The target is a RidA family protein from Pseudomonadota: MNTRTLLALPWTALALLASPTSHAGERPDDRAIMATDPAELKFQQDWGYAGARIAGDMVYLSGVVAGVRDGETDLRLGYTRAFERIGALLHEAGASWNDVVDITSFHTDLTTQMPAIVAVKNTYIKPPLLPAWTAIQVARLIPTNGITEIKVVARLPK

The starting design was a 92-residue minibinder: EEKLTLDEAADLLYERGMEEAEEIIEDGDENAKKAKKFIKEFKKAYEKVKSKDSKDPKEAFDYLAAKAILFASEIGNDELLEEFRELYHRYQ

Predicted complex (target, then binder):
């Protein structure tokens, strides 16, 4: 019986490509972290991505978008929300801020936004284990109210 | 650690944030101006979380929590900052 259907791994948090434990394809520590909010989960499933992917001892977060809400003039509010969301994903993956090794930030207005993201980031990530960081300006982000998308990679502690 | 409901987390954030801000004002602390501004904005944010109107309650809570966290950072109260981050985490 060659059933490639995962027999309804009902929440299908595992990798899409394989299922049975006796077959090659999946490593024991591979995991996809999916959203718990039903609407967010549906969006992730429809678009085919996870909030974070664990592969061996590495954790790859999908980009988290910081935005500006109506009436907000302080960019640090959006960055605070974004960094808290990143922290939640890290903790779900078993990582902490000290485990972050690489950050890439994609800004809509690099010059005006850098002071605010630095001020917020430095309250989460402290010396000496500072991550590698690349910050660049891009034409736009998917959410129209987005100011910065933040891509984080972490390494799990032993 | 036990997760909190949205209402429970909002109430704890509000109580602790108002308590600290009021103490700062009473003590004549150098942060008194920041605390007075915070109280006005934080009360308004809290009322939005408690509102029964059809809205995005998670968005309202995220705003409240971000205001609390930013305030604790601005006044340099590391203990309060960690308490607010813990409350936000226990909700999430």
């Amino acid at each position: 019986m060659n059933t490639r259907t995962l027999l309804a791994l009902p929440w299908t948090a595992l990798a899409l490509l394989a299922s049975p434990t006796s077959h090659a394809g999946e490593r024991p520590d591979d995991r996809a972290i999916m959203a718990t909010d039903p609407a967010e989960l549906k969006f992730q499933q429809d678009w085919g991505y996870a909030g974070a992917r664990i592969a061996g001892d590495m954790v790859y977060l999908s980009g988290v978008v910081a935005g500006v809400r109506d009436g907000e003039t302080d960019l640090r509010l959006g960055y605070t929300r974004a960094f808290e969301r990143i922290g939640a994903l890290l903790h779900e993956a078993g990582a902490s801020w000290n485990d972050v090794v690489d950050i890439t930030s994609f800004h809509t207005d690099l010059t005006t936004q850098m002071p605010a993201i630095v001020a917020v980031k430095n309250t989460y990530i402290k010396p000496p284990l500072l991550p590698a960081w690349t910050a660049i300006q891009v034409a736009r982000l998917i959410p129209t109210n987005g100011i910065t998308e933040i891509k984080v990679v972490a390494r799990l502690p032993k | 650690e036990e997760k909190l409901t949205l209402d429970e987390a909002a109430d704890l954030l509000y109580e602790r944030g108002m308590e600290e801000a009021e103490e700062i004002i009473e003590d004549g602390d150098e942060n008194a101006k920041k605390a007075k501004k915070f109280i006005k904005e934080f009360k308004k944010a809290y009322e939005k979380v408690k509102s029964k109107d059809s809205k995005d309650p998670k968005e309202a809570f995220d705003y409240l929590a971000a205001k609390a966290i930013l305030f604790a950072s601005e006044i340099g109260n590391d203990e309060l900052l960690e308490e607010f981050r813990e409350l936000y985490h226990r909700y999430q």

The site spans the target's helical residues R76, L77, T80, R81, E84, R85, A88, H91, T123 and Y124, plus loop residues R69, E72 and D74. The binder faced it with helices 3 and 4. Every structure and binding outcome here was computed, and nothing was measured. Each round made swaps in the template, meaning the best design so far, and was judged against it.

## Round 1: E59R/Y63W

On helix 3, E59 formed a salt bridge with target R69, leaned on it and hydrogen-bonded to its backbone, while Y63 lay against target E72 and L77. Predicted affinity fell sharply, and no reliable complex emerged. Arginine facing arginine may repel, and tryptophan may be too bulky, but the two effects could not be separated.

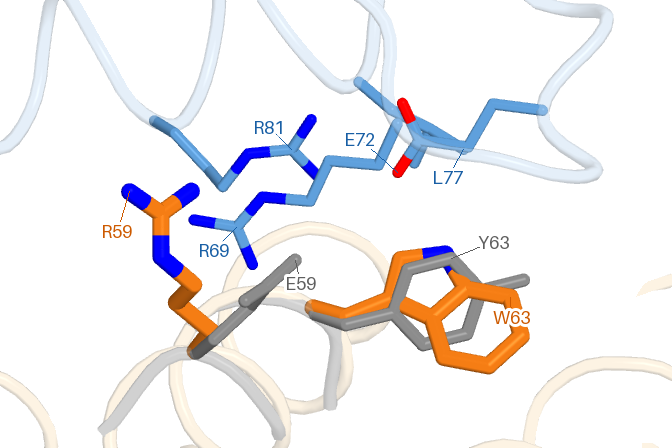
E59R/Y63W near target R69, E72, L77 and R81, with old side chains gray, new ones orange and target residues blue. In every panel, a dashed line is a polar contact in that particular model; the text goes by what most predictions agree on, which may be fewer bonds.

## Round 2: L70K/H89Y

L70, on helix 3, rested against target R76 and L77, and H89, on helix 4, against target H91. The pair was predicted to impair binding severely, leaving the binder's placement uncertain. A positive charge beside the target's arginine and leucine is a plausible cause, though the tyrosine may have contributed.

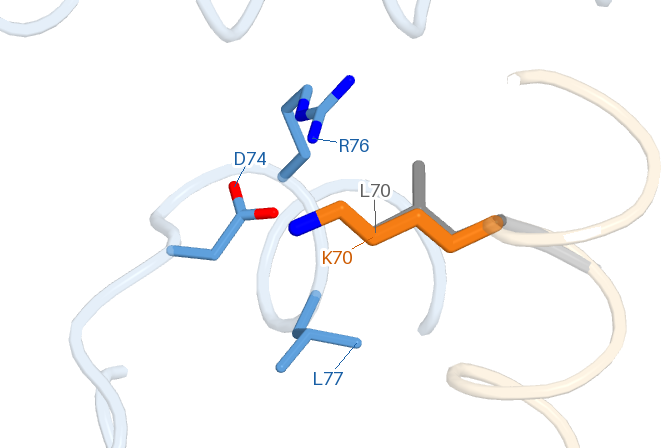
L70K, overlaid on the template's pose, near target D74, R76 and L77.

## Round 3: E74D

Binder E74, on helix 3, paired with target R76 but also sat near the negatively charged target D74. Predicted affinity increased, and this became the template. Aspartate kept the salt bridge without the like-charge contact. Being one methylene shorter probably let it reach the arginine while avoiding the neighboring acid.

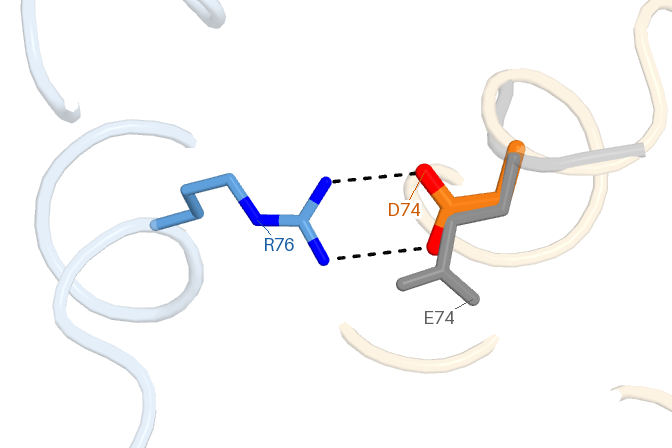
E74D beside target R76.

## Round 4: L70V/R85K

L70 touched target R76 and L77. Binder R85, on helix 4, bridged to target E84, hydrogen-bonded to T123 and its backbone, and lay against T123 and Y124. Predicted affinity rose substantially, and both swaps were carried forward.

V70 kept leucine's partners. K85 gave up the salt bridge and the packing against T123, but retained the hydrogen bonds and the Y124 contact. Binder A66 now reached target L77, and binder L81 reached T123. Smaller side chains may have let the helices settle closer, although neither swap can take the credit alone.

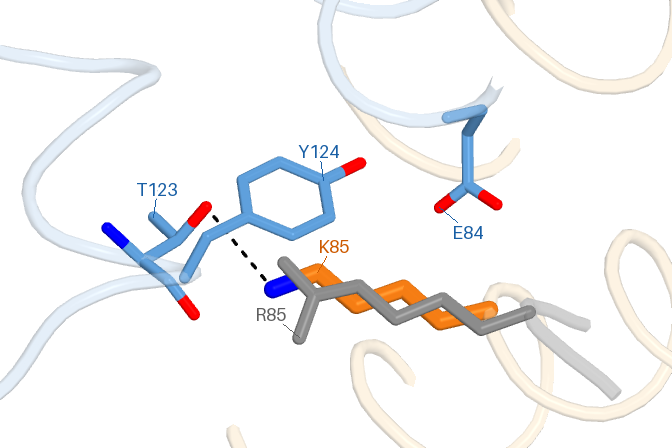
R85K among target E84, T123 and Y124.

## Round 5: K85Q/Y88R

K85 hydrogen-bonded to target T123 and touched Y124, while Y88, also on helix 4, covered target E84. The pair was predicted to be roughly neutral, so the template stayed.

Q85 reproduced lysine's contacts, suggesting that they need a hydrogen-bonding group more than a charge. R88 added a salt bridge to target E84 and touched G87 and A88, but binder D62 lost its bridge to target R69. Gains and losses may have canceled.

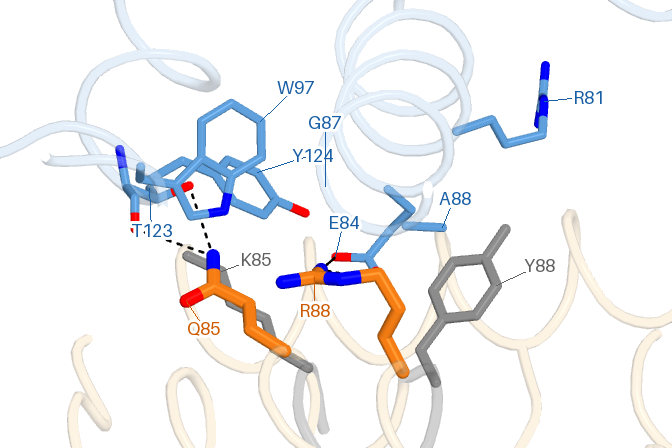
K85Q/Y88R with target R81, E84, G87, A88, T123 and Y124.

## Round 6: E59L

E59 held target R69 through packing, a backbone hydrogen bond and a salt bridge. The swap was predicted to be strongly deleterious. Leucine preserved everything except the salt bridge, which suggests that a hydrocarbon could not replace negative charge near this arginine.

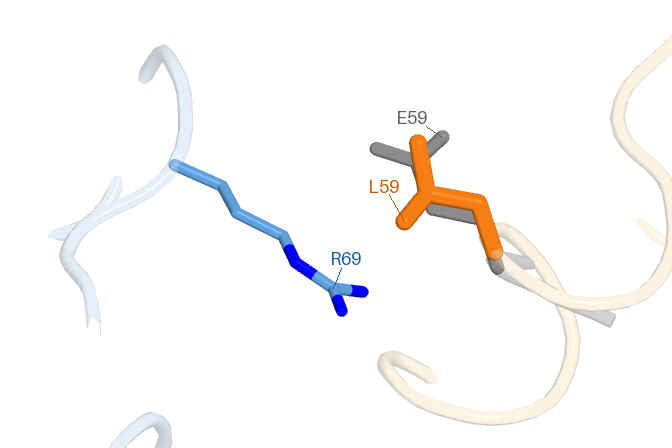
E59L beside target R69.

## Round 7: Y63A/K85M

In this template Y63 touched target E72, and K85 engaged T123 and Y124. Predicted affinity decreased steeply, with no dependable binding arrangement. Alanine removes the ring's contact surface and methionine lacks lysine's hydrogen-bond donor, so either could have been responsible.

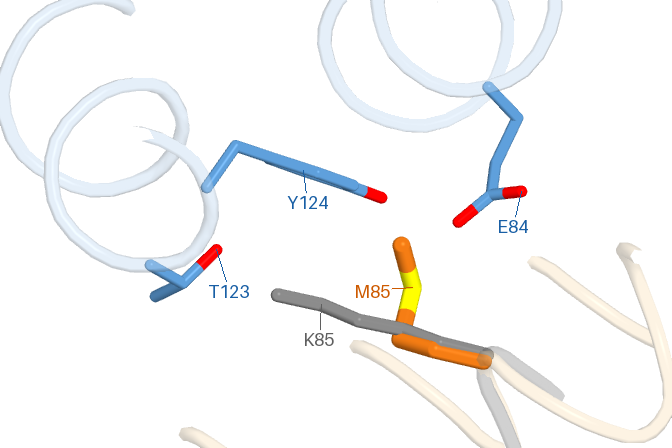
K85M, overlaid on the template's pose, near target E84, T123 and Y124.

## Round 8: I69H

Binder I69, on helix 3, nestled against target T80 and E84. The predicted effect was negative. Histidine kept T80, traded E84 for Y124 and hydrogen-bonded to T123, while binder K85 lost a hydrogen bond to that same threonine. The new polar group seems to have competed with an existing interaction.

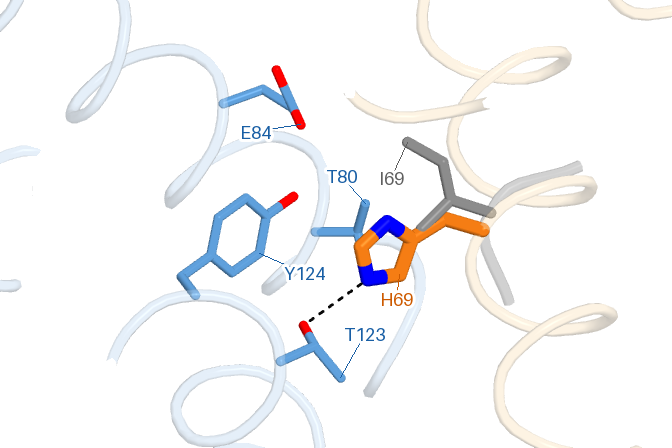
I69H among target T80, E84, T123 and Y124.

## Round 9: D62E/H89F

D62, on helix 3, bridged to target R69 and touched R81, while H89 lay against target H91. The pair was predicted to improve binding and joined the template.

E62 kept aspartate's contacts and also packed along R69, and F89 stayed on H91. Binder Y63 regained target L77, and Q92 hydrogen-bonded to the backbone of target E84. E59 remained against R69, though without its salt bridge. Glutamate's longer reach, phenylalanine's less polar ring, or both may have helped.

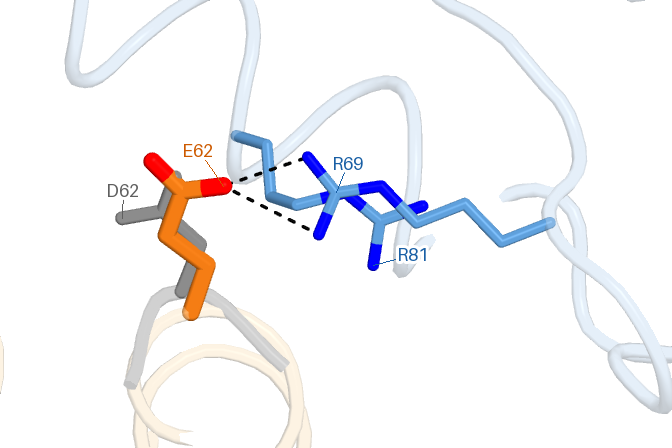
D62E beside target R69 and R81.

## Round 10: K85R/Y88E

K85 was bonded to target T123 and touching Y124, with Y88 against target E84. Predicted affinity dropped a long way.

Arginine restored its bridge to E84, and binder E59 and E62 gained bridges to target R69 and target R85, respectively. However, E88 put an acid beside target E84, and the Y63 contact with L77 and the Q92 hydrogen bond disappeared. Repulsion or arginine's bulk may have outweighed the added ion pairs.

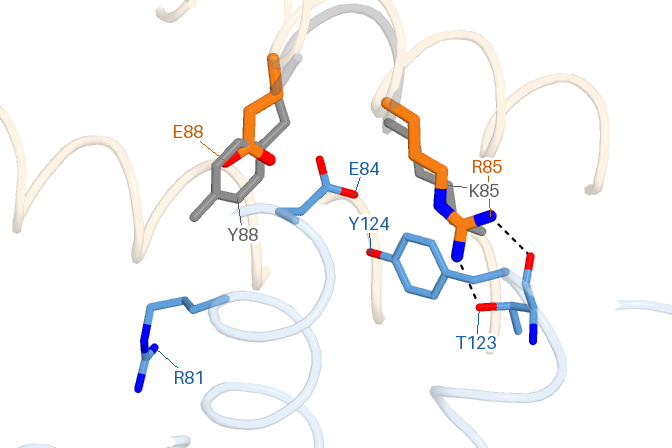
K85R/Y88E with target R81, E84, T123 and Y124.

## Round 11: A66L/K85R

A66, on helix 3, sat against target L77 and T80, and K85 against T123 and Y124. Together the swaps were predicted to impair binding greatly.

L66 exchanged L77 for target R81, and arginine again bridged to E84. Binder E59 and Q92 both lost their hydrogen bonds to the target backbone. Larger side chains may have propped the interface open.

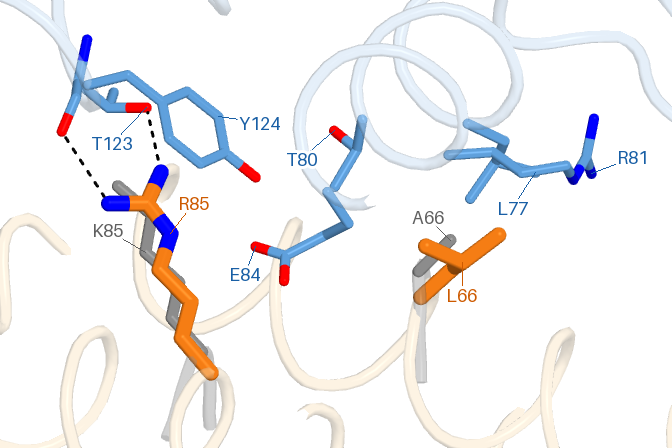
A66L/K85R with target L77, T80, R81, E84, T123 and Y124.

## Round 12: Y63K/V70W

Y63 covered target E72 and L77, and V70 met R76 and L77. The predicted effect was strongly negative.

K63 kept only L77. W70 added contact with target D74 and a hydrogen bond to T80, but binder A66 and K67 both came off L77. E59 lost its backbone hydrogen bond and moved near the like charge of target E72. The large indole plausibly displaced helix 3, though losing tyrosine could also have mattered.

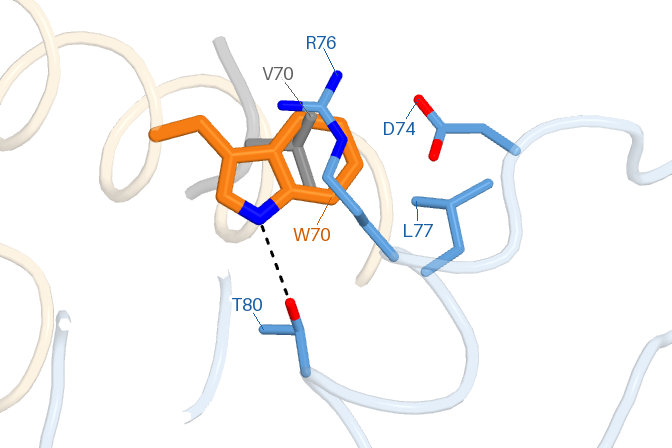
V70W among target D74, R76, L77 and T80.

## Round 13: D74N/K85Y

Binder D74 paired with target R76, and K85 hydrogen-bonded to T123 beside Y124. Predicted affinity fell heavily, and the complex could not be modeled with confidence. Asparagine cannot form the salt bridge and tyrosine may crowd the threonine, but neither was tested alone.

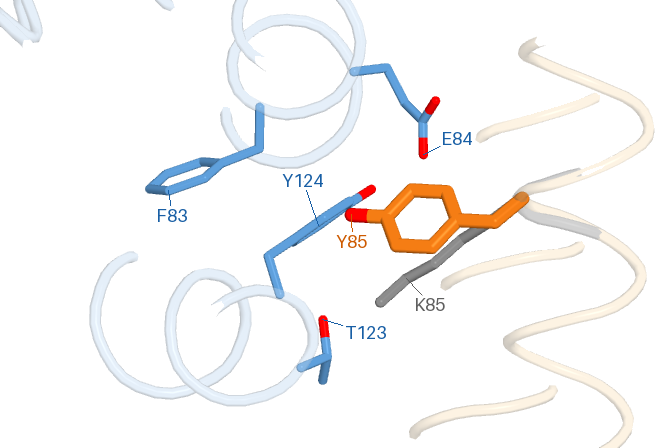
K85Y, overlaid on the template's pose, near target F83, E84, T123 and Y124.

## Round 14: E62M/L81A

E62 bridged to target R69 and lay along both R69 and R81, while binder L81, on helix 4, touched T123. The pair was predicted to be highly deleterious.

M62 retained only target R81, and A81 made no lasting contact. Binder Y63 also lost L77, and Q92 its hydrogen bond. Removing a charge from one helix and a packing contact from the other probably loosened the fit.

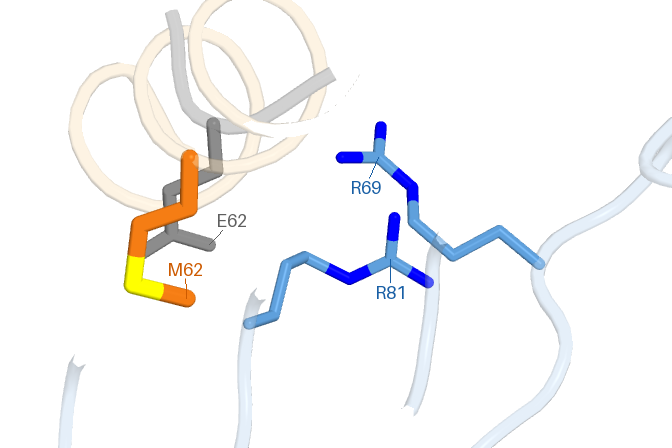
E62M beside target R69 and R81.

## Round 15: E82D

E82, on helix 4, only grazed target T123. Predicted affinity was essentially unchanged, and the swap was not kept. Aspartate had no consistent contact with the target, so there was probably little to lose here.

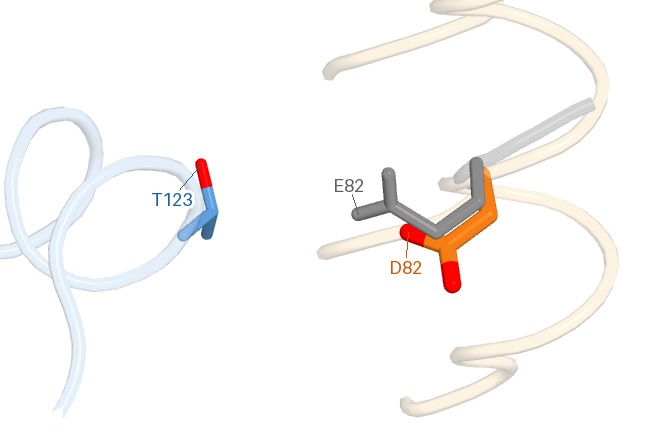
E82D near target T123.

## Round 16: Y88K

Y88 lay over target E84. Predicted affinity decreased. Lysine touched E84 without forming a salt bridge. Binder K58 gained a bridge to target D37, but the Y63 contact with L77 and the Q92 hydrogen bond were lost. Tyrosine's broad face may matter more than an opposite charge that fails to pair.

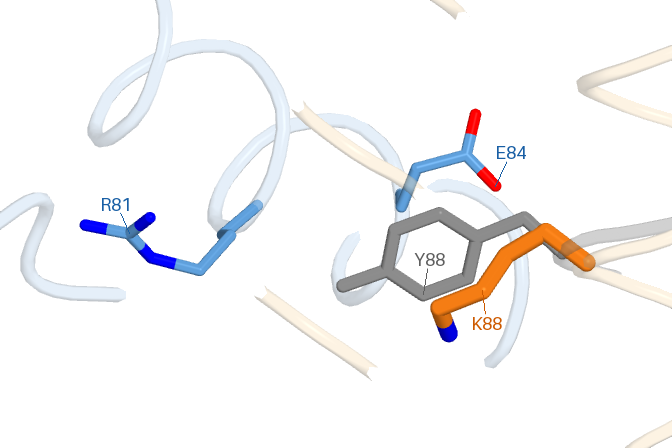
Y88K beside target R81 and E84.

## Round 17: E62D/I69Y

E62 engaged target R69 and R81, and binder I69 sat against T80 and E84. The predicted effect was large and negative.

D62 kept only R81, while E59 took over the bridge to target R69. Y69 kept isoleucine's partners and hydrogen-bonded to E84, but binder Y63 left L77 and Q92 lost its hydrogen bond. The shorter acid, the bulkier ring, or both may have disturbed the seating of the helices.

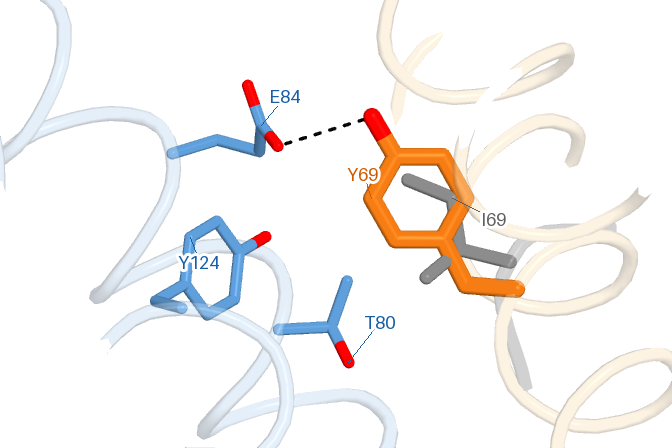
I69Y with target T80, E84 and Y124.

## What the target wants

The best design came from round 9 and carried D62E/L70V/E74D/R85K/H89F. Its interface was confidently modeled, with predicted affinity far above that of the start.

Its sequence: EEKLTLDEAADLLYERGMEEAEEIIEDGDENAKKAKKFIKEFKKAYEKVKSKDSKDPKEAFEYLAAKAIVFASDIGNDELLEEFKELYFRYQ

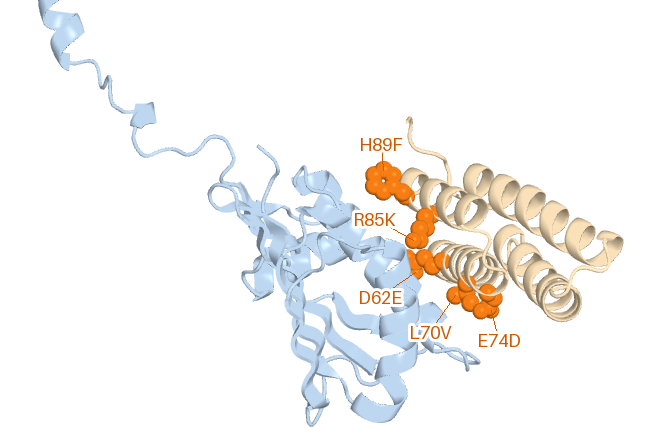
The final complex, with the target pale blue, the binder pale orange and side chains that differ from the start as orange spheres.

On binder helix 3, the predictions favor acids facing the target's arginines: glutamates at 59 and 62 near R69, and a short aspartate at 74 that reaches R76 while avoiding target D74. Between them, they favor compact, nonpolar A66, I69 and V70 over target L77 and T80, flanked by Y63 and K67.

On helix 4, they favor a slender hydrogen-bond donor at 85 for target T123, with lysine in the best design and glutamine tolerated alongside Y88R. L81 supplies packing against T123, and Y88 and F89 present aromatic faces to target E84 and H91. Just beyond the helix, Q92 bonds to the target backbone.

The predictions argue against removing the acids, placing like charges together, or adding bulk at binder positions 66, 69, 70 and 85, though much of that evidence came from paired swaps. New salt bridges and hydrogen bonds repeatedly failed to raise predicted affinity when existing contacts were lost along the way.